# An antibody Fv against a bacterial DUF433 domain-containing protein

Target sequence: MAVAVQKMKVHPYIVKHKGVCGGRSIIDGTRIPVWSLIKWYKLGMSLEDIIRDFPQLPPSHIHDAFSYYYDHQEEIESDIQENDNESYFRKMINEKVVS

Starting Fv, numbered sequentially along each chain: VH: QVQLQQSGADLVRPGASVKLSCTASGFTYTSLLMHWVKQRPEQGLEWIGRILMKKGVTKYAPKFQDKATLTADTSSNTAYLQLSSLTSEDTAVYYCGRGIQFSSWGQGTTLTVSS VL: DIVMTQSQKLMSTSVGDRVSITCKASQIDLFGVAWYQQKPGQSPKPLIYLISNRHTGVPDRFTGSGSGTDFTLTINNVQSDDLADYFCLQNFFDPYTFGAGTKLELK

All structures and effects on binding described here were computed, not measured.

## The heavy-chain and light-chain CDR loops

The first mutant, heavy-chain T28→S with light-chain F31→S/I51→Q, was predicted to be neutral. Light-chain F31 had rested against target C21 and W35; serine instead met P33 and made a backbone hydrogen bond with R31. Light-chain Q51 also hydrogen-bonded to target R31, while heavy-chain S28 lost a faint contact with R52. Polar gains may have offset the lost aromatic packing. The starting design remained the parent sequence.

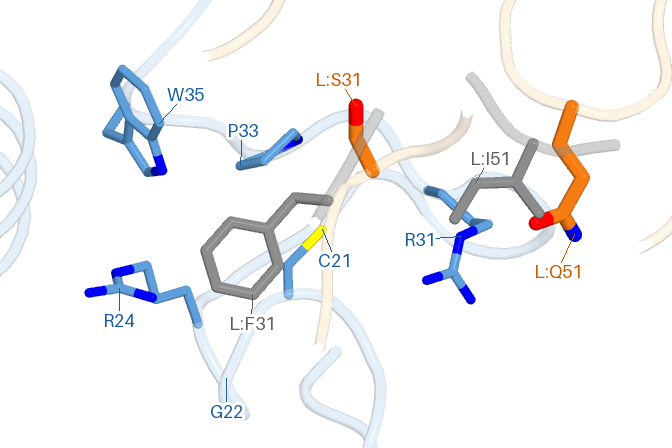
Light-chain F31→S/I51→Q near target C21, R31, P33 and W35, with old side chains gray, new ones orange and target residues blue. These views use one predicted model apiece and draw its polar contacts as dashes; the text counts only contacts that most of the models share.

Heavy-chain T30→L/R50→Y/K55→Y left predicted affinity about the same and was not kept. Leucine could not reproduce the hydrogen bonds from T30 to target S46 and D49. Heavy-chain Y50 lay against target W40, as arginine had, and Y55 made fuller contact with target G44 than lysine.

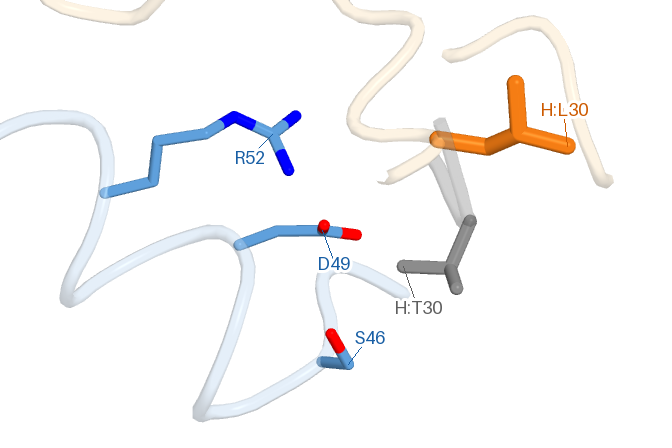
Heavy-chain T30→L beside target S46, D49 and R52.

Heavy-chain Y29→D/R50→Y with light-chain F93→Q was favored by the calculation and became the parent sequence. Heavy-chain Y29 had only grazed target R52, whereas aspartate formed a salt bridge with it, despite the like charge of target D49 nearby. Heavy-chain Y50 stayed against target W40, and light-chain position 93 moved from target N83 to F89. Elsewhere, light-chain D29 engaged target C21 and G22, and heavy-chain T30 lost its hydrogen bonds. The salt bridge may have helped, but no mutation was tested alone.

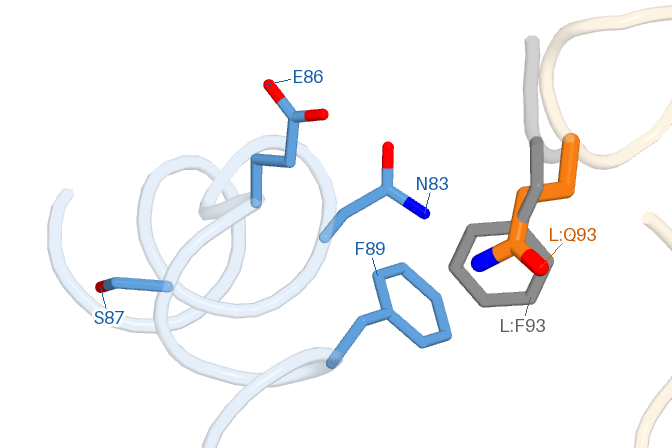
Light-chain F93→Q near target N83, S87 and F89.

## The light-chain framework and CDR-H3

Light-chain Y49→V was predicted to be neutral and was not retained. Tyrosine had covered target P55 and Q56, while the shorter valine scarcely reached Q56. New contacts from heavy-chain Q101 to target F54 and light-chain I51 to target R31 may have compensated.

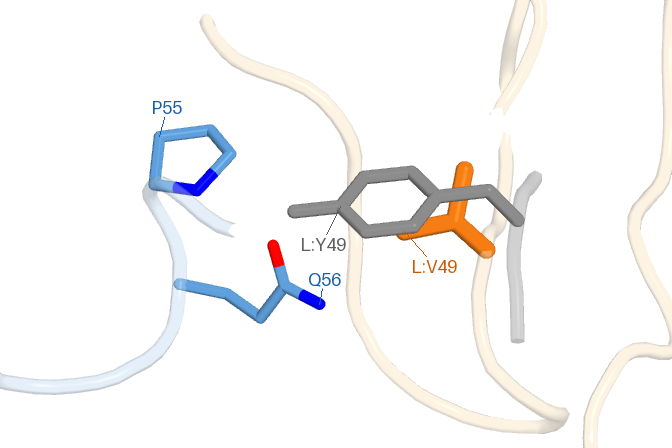
Light-chain Y49→V beside target P55 and Q56.

With heavy-chain F27→L/I100→W and light-chain Y49→L, the modelled interface deteriorated sharply, so the parent sequence stood. Heavy-chain I100 had nestled among target W40, M45, D53 and F54. Tryptophan kept W40, F54 and a backbone hydrogen bond with D53, but exchanged the M45 and D53 packing for L37, suggesting a poor fit for its large ring. Light-chain L49 also lost the target, while heavy-chain L27 gained target R52, so tryptophan could not be blamed alone.

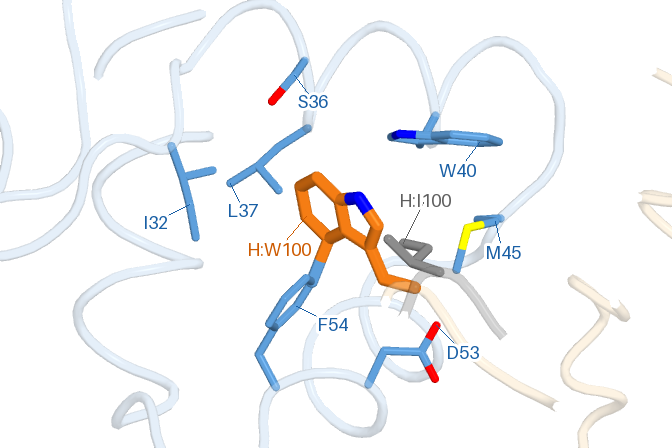
Heavy-chain I100→W among target L37, W40, M45, D53 and F54.

Heavy-chain F102→L was predicted to be beneficial and was carried forward. Neither side chain held a steady contact with the target, so the effect was presumably indirect, perhaps through the seating of CDR-H3. Heavy-chain Y50 and V57 now reached target L43, and light-chain Y49 hydrogen-bonded to the backbone of target Q56, although light-chain D29 lost its bond to target G22.

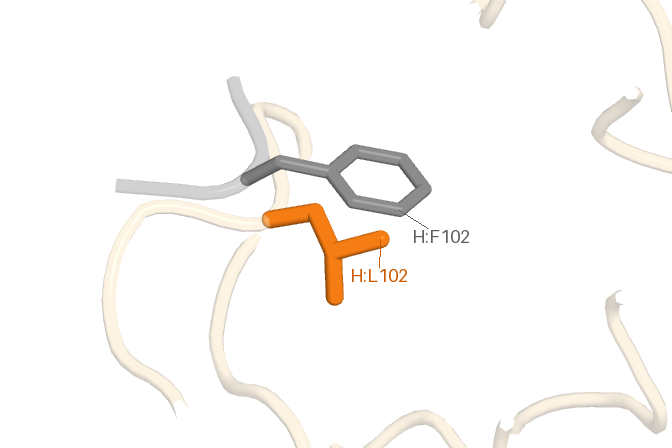
Heavy-chain F102→L, with no target residue close enough to be drawn.

## The surface around target W40 and M45

Predicted affinity was higher for heavy-chain L52→I with light-chain G32→A/F92→K, which became the new parent sequence. Heavy-chain position 52 shifted from target G44 and M45 to L43 and M45, and heavy-chain L33 also gained M45. Light-chain position 32 made no steady contact either way, and K92 only brushed target W35, K39 and N83, where phenylalanine had leaned on W35 and F89. The contacts gained with heavy-chain F102→L faded. Better nonpolar packing around target M45 was a plausible but unisolated cause.

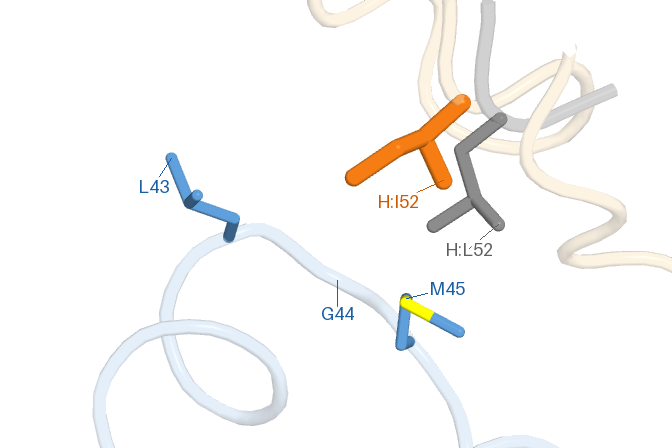
Heavy-chain L52→I beside target L43, G44 and M45.

Heavy-chain D29→T/L33→R/R98→P was strongly disfavored by the calculation and discarded. Proline removed the salt bridge from R98 to target D53, and T29 lost the aspartate's contact with target D49. R33 still met target M45 but not W40, which heavy-chain Y50 also lost. The broken ion pair, a charge on a nonpolar patch and proline's backbone constraint could each have contributed.

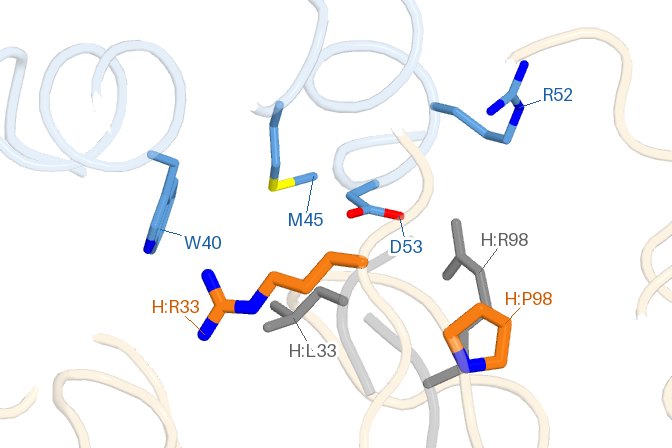
Heavy-chain L33→R/R98→P near target W40, M45, R52 and D53.

Heavy-chain I100→T alone was predicted to be deleterious and was not kept. Threonine preserved the contacts with target W40, M45 and D53 and even added a hydrogen bond to D53. However, it no longer reached target F54, and heavy-chain Q101 lost its bond to the D53 backbone. The added polar contact apparently could not replace isoleucine's nonpolar bulk.

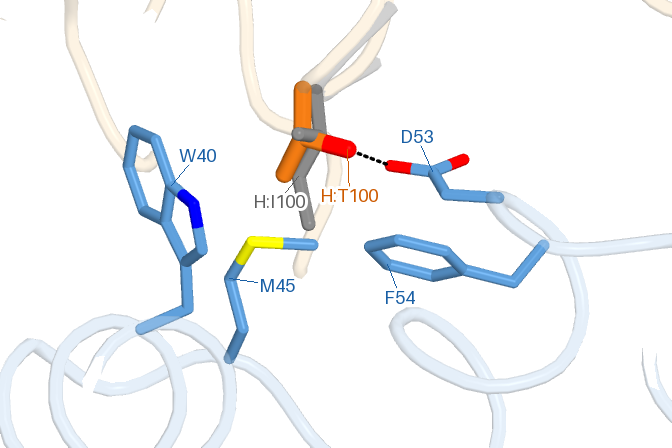
Heavy-chain I100→T among target W40, M45, D53 and F54.

## Target P55 and Q56, and the heavy-chain loops

Light-chain Y49→L lowered predicted affinity, leaving the parent sequence in place. Tyrosine had lain across target P55 and Q56 and hydrogen-bonded to Q56; leucine barely reached Q56. New contacts elsewhere, with target I32, R52 and F54, seemingly did not compensate. Valine had been tolerated in an earlier parent sequence, so the cost may have depended on background or side-chain shape.

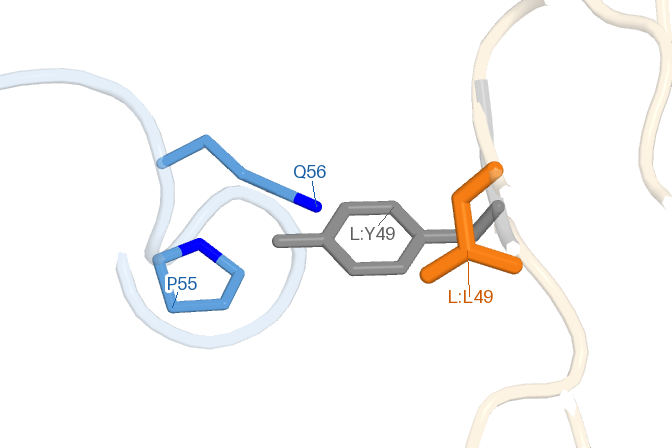
Light-chain Y49→L beside target P55 and Q56.

The modelled interface deteriorated greatly with heavy-chain L33→Y/Y50→I/I100→A, which was dropped. Alanine kept target W40 and the backbone bond with D53 but gave up packing against M45, D53 and F54. Y33 traded target W40 for D49, while I50 stayed on W40. Heavy-chain R98 switched its salt bridge from target D53 to D49, and heavy-chain I52 and Q101 lost target M45 and D53, respectively. An underfilled site at heavy-chain position 100 probably contributed, though the mutations were not separated.

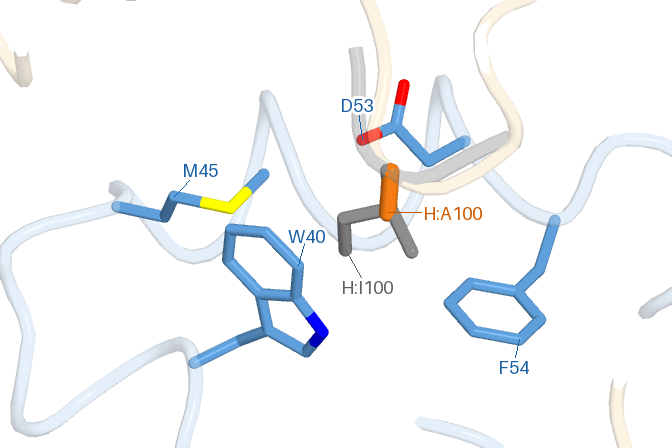
Heavy-chain I100→A among target W40, M45, D53 and F54.

Heavy-chain V57→M was predicted to be neutral and was not adopted. The longer methionine settled against target L43, which valine had only skimmed, but this extra contact brought no evident gain.

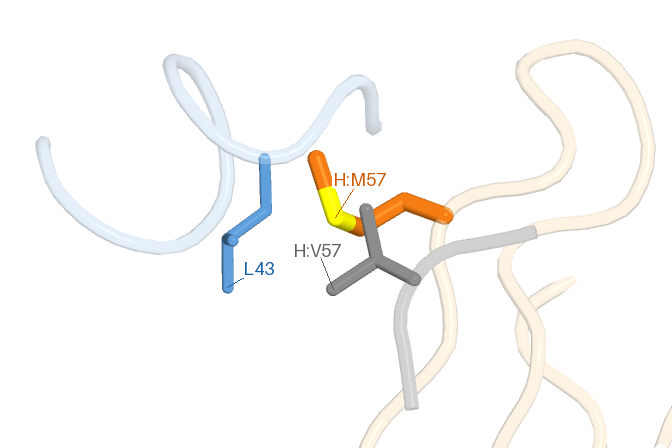
Heavy-chain V57→M beside target L43.

The calculation was also indifferent to light-chain Y49→F, so tyrosine stayed. Phenylalanine kept the packing against target P55 and Q56 without the hydrogen bond. Taken with the leucine result, this suggested that the ring mattered more than the hydroxyl in this parent sequence.

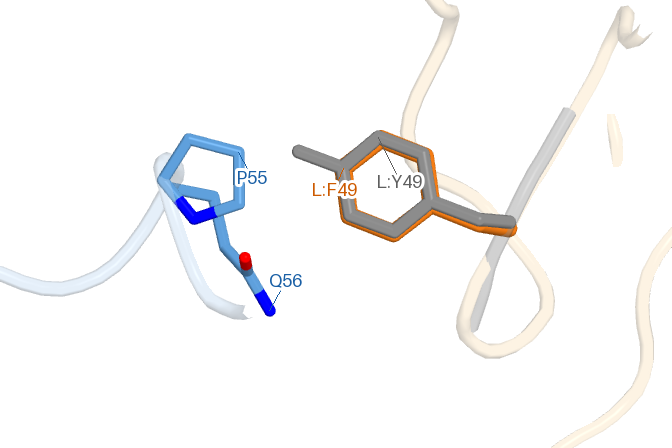
Light-chain Y49→F beside target P55 and Q56.

## CDR-H2 and its neighboring loops

Heavy-chain D29→Y/I52→L with light-chain Q93→F, all returns to starting residues, gave lower predicted affinity and was rejected. Heavy-chain Y29 added target R52 to its position's D49 contact, and L52 added target G44. Light-chain F93, like glutamine, stayed only loosely near target N83. Heavy-chain T30 even regained its hydrogen bond to target S46, so the contacts did not explain the decline.

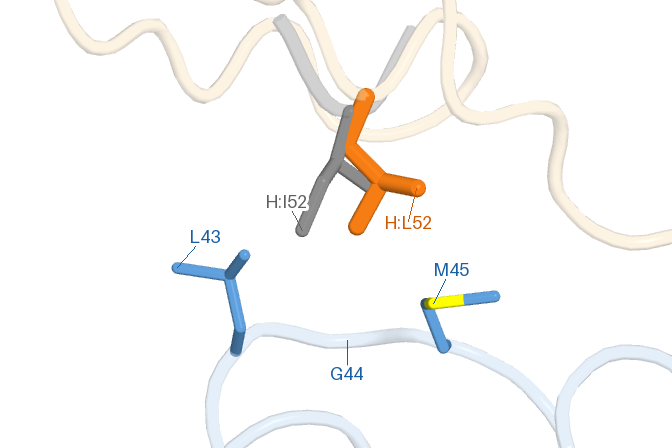
Heavy-chain I52→L, from the mutant with heavy-chain D29→Y and light-chain Q93→F, beside target L43, G44 and M45.

Heavy-chain I52→L/Q101→L with light-chain D29→M was predicted to be strongly deleterious and was not kept. Heavy-chain L52 exchanged target L43 for G44, and L101 met target F54 instead of hydrogen-bonding to the D53 backbone. Light-chain M29 lost target C21. The whole Fv shifted, taking light-chain Y49 off target P55 and Q56 and light-chain L50 off target F54. The lost polar side chains may have helped to position it.

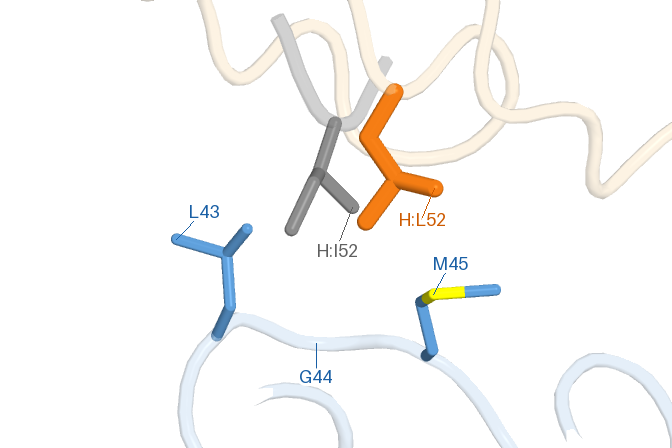
Heavy-chain I52→L, from the mutant with heavy-chain Q101→L and light-chain D29→M, beside target L43, G44 and M45.

## What the target wants from a binder

The best design carried heavy-chain Y29→D/R50→Y/L52→I/F102→L and light-chain G32→A/F92→K/F93→Q. Its interface was modelled confidently, and its predicted affinity was far higher than at the start.

Final sequence: VH: QVQLQQSGADLVRPGASVKLSCTASGFTDTSLLMHWVKQRPEQGLEWIGYIIMKKGVTKYAPKFQDKATLTADTSSNTAYLQLSSLTSEDTAVYYCGRGIQLSSWGQGTTLTVSS VL: DIVMTQSQKLMSTSVGDRVSITCKASQIDLFAVAWYQQKPGQSPKPLIYLISNRHTGVPDRFTGSGSGTDFTLTINNVQSDDLADYFCLQNKQDPYTFGAGTKLELK

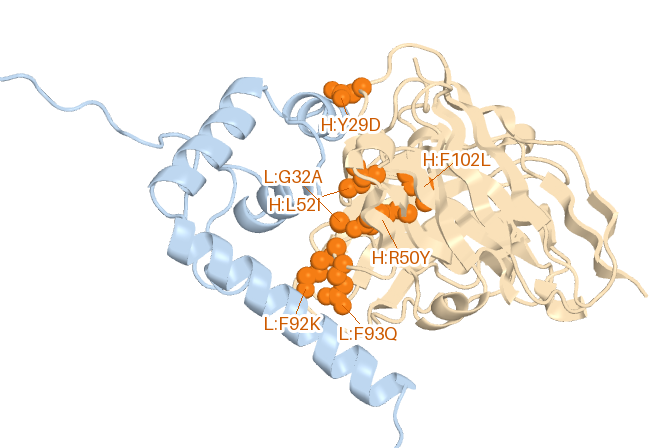
The final complex, with the target pale blue, the binder pale orange and side chains that differ from the start as orange spheres.

The predictions favored nonpolar coverage of target W40, L43, M45 and F54. Isoleucine at heavy-chain position 100 had the clearest support, flanked by heavy-chain L33, Y50 and I52, with leucine preferred to phenylalanine at position 102. They also favored designs in which heavy-chain R98 paired with target D53 and heavy-chain Q101 bonded to its backbone, though neither was tested alone. In the final design, target P55 and Q56 were suited by an aromatic ring at light-chain position 49, while light-chain F31 covered target R31, P33, W35 and S36.

The calculations argued against leucine at light-chain position 49 and threonine at heavy-chain position 100. Combinations that placed alanine or tryptophan at the latter, removed heavy-chain R98, or made heavy-chain Q101 and light-chain D29 nonpolar were strongly disfavored. An added contact or hydrogen bond did not by itself ensure higher predicted affinity.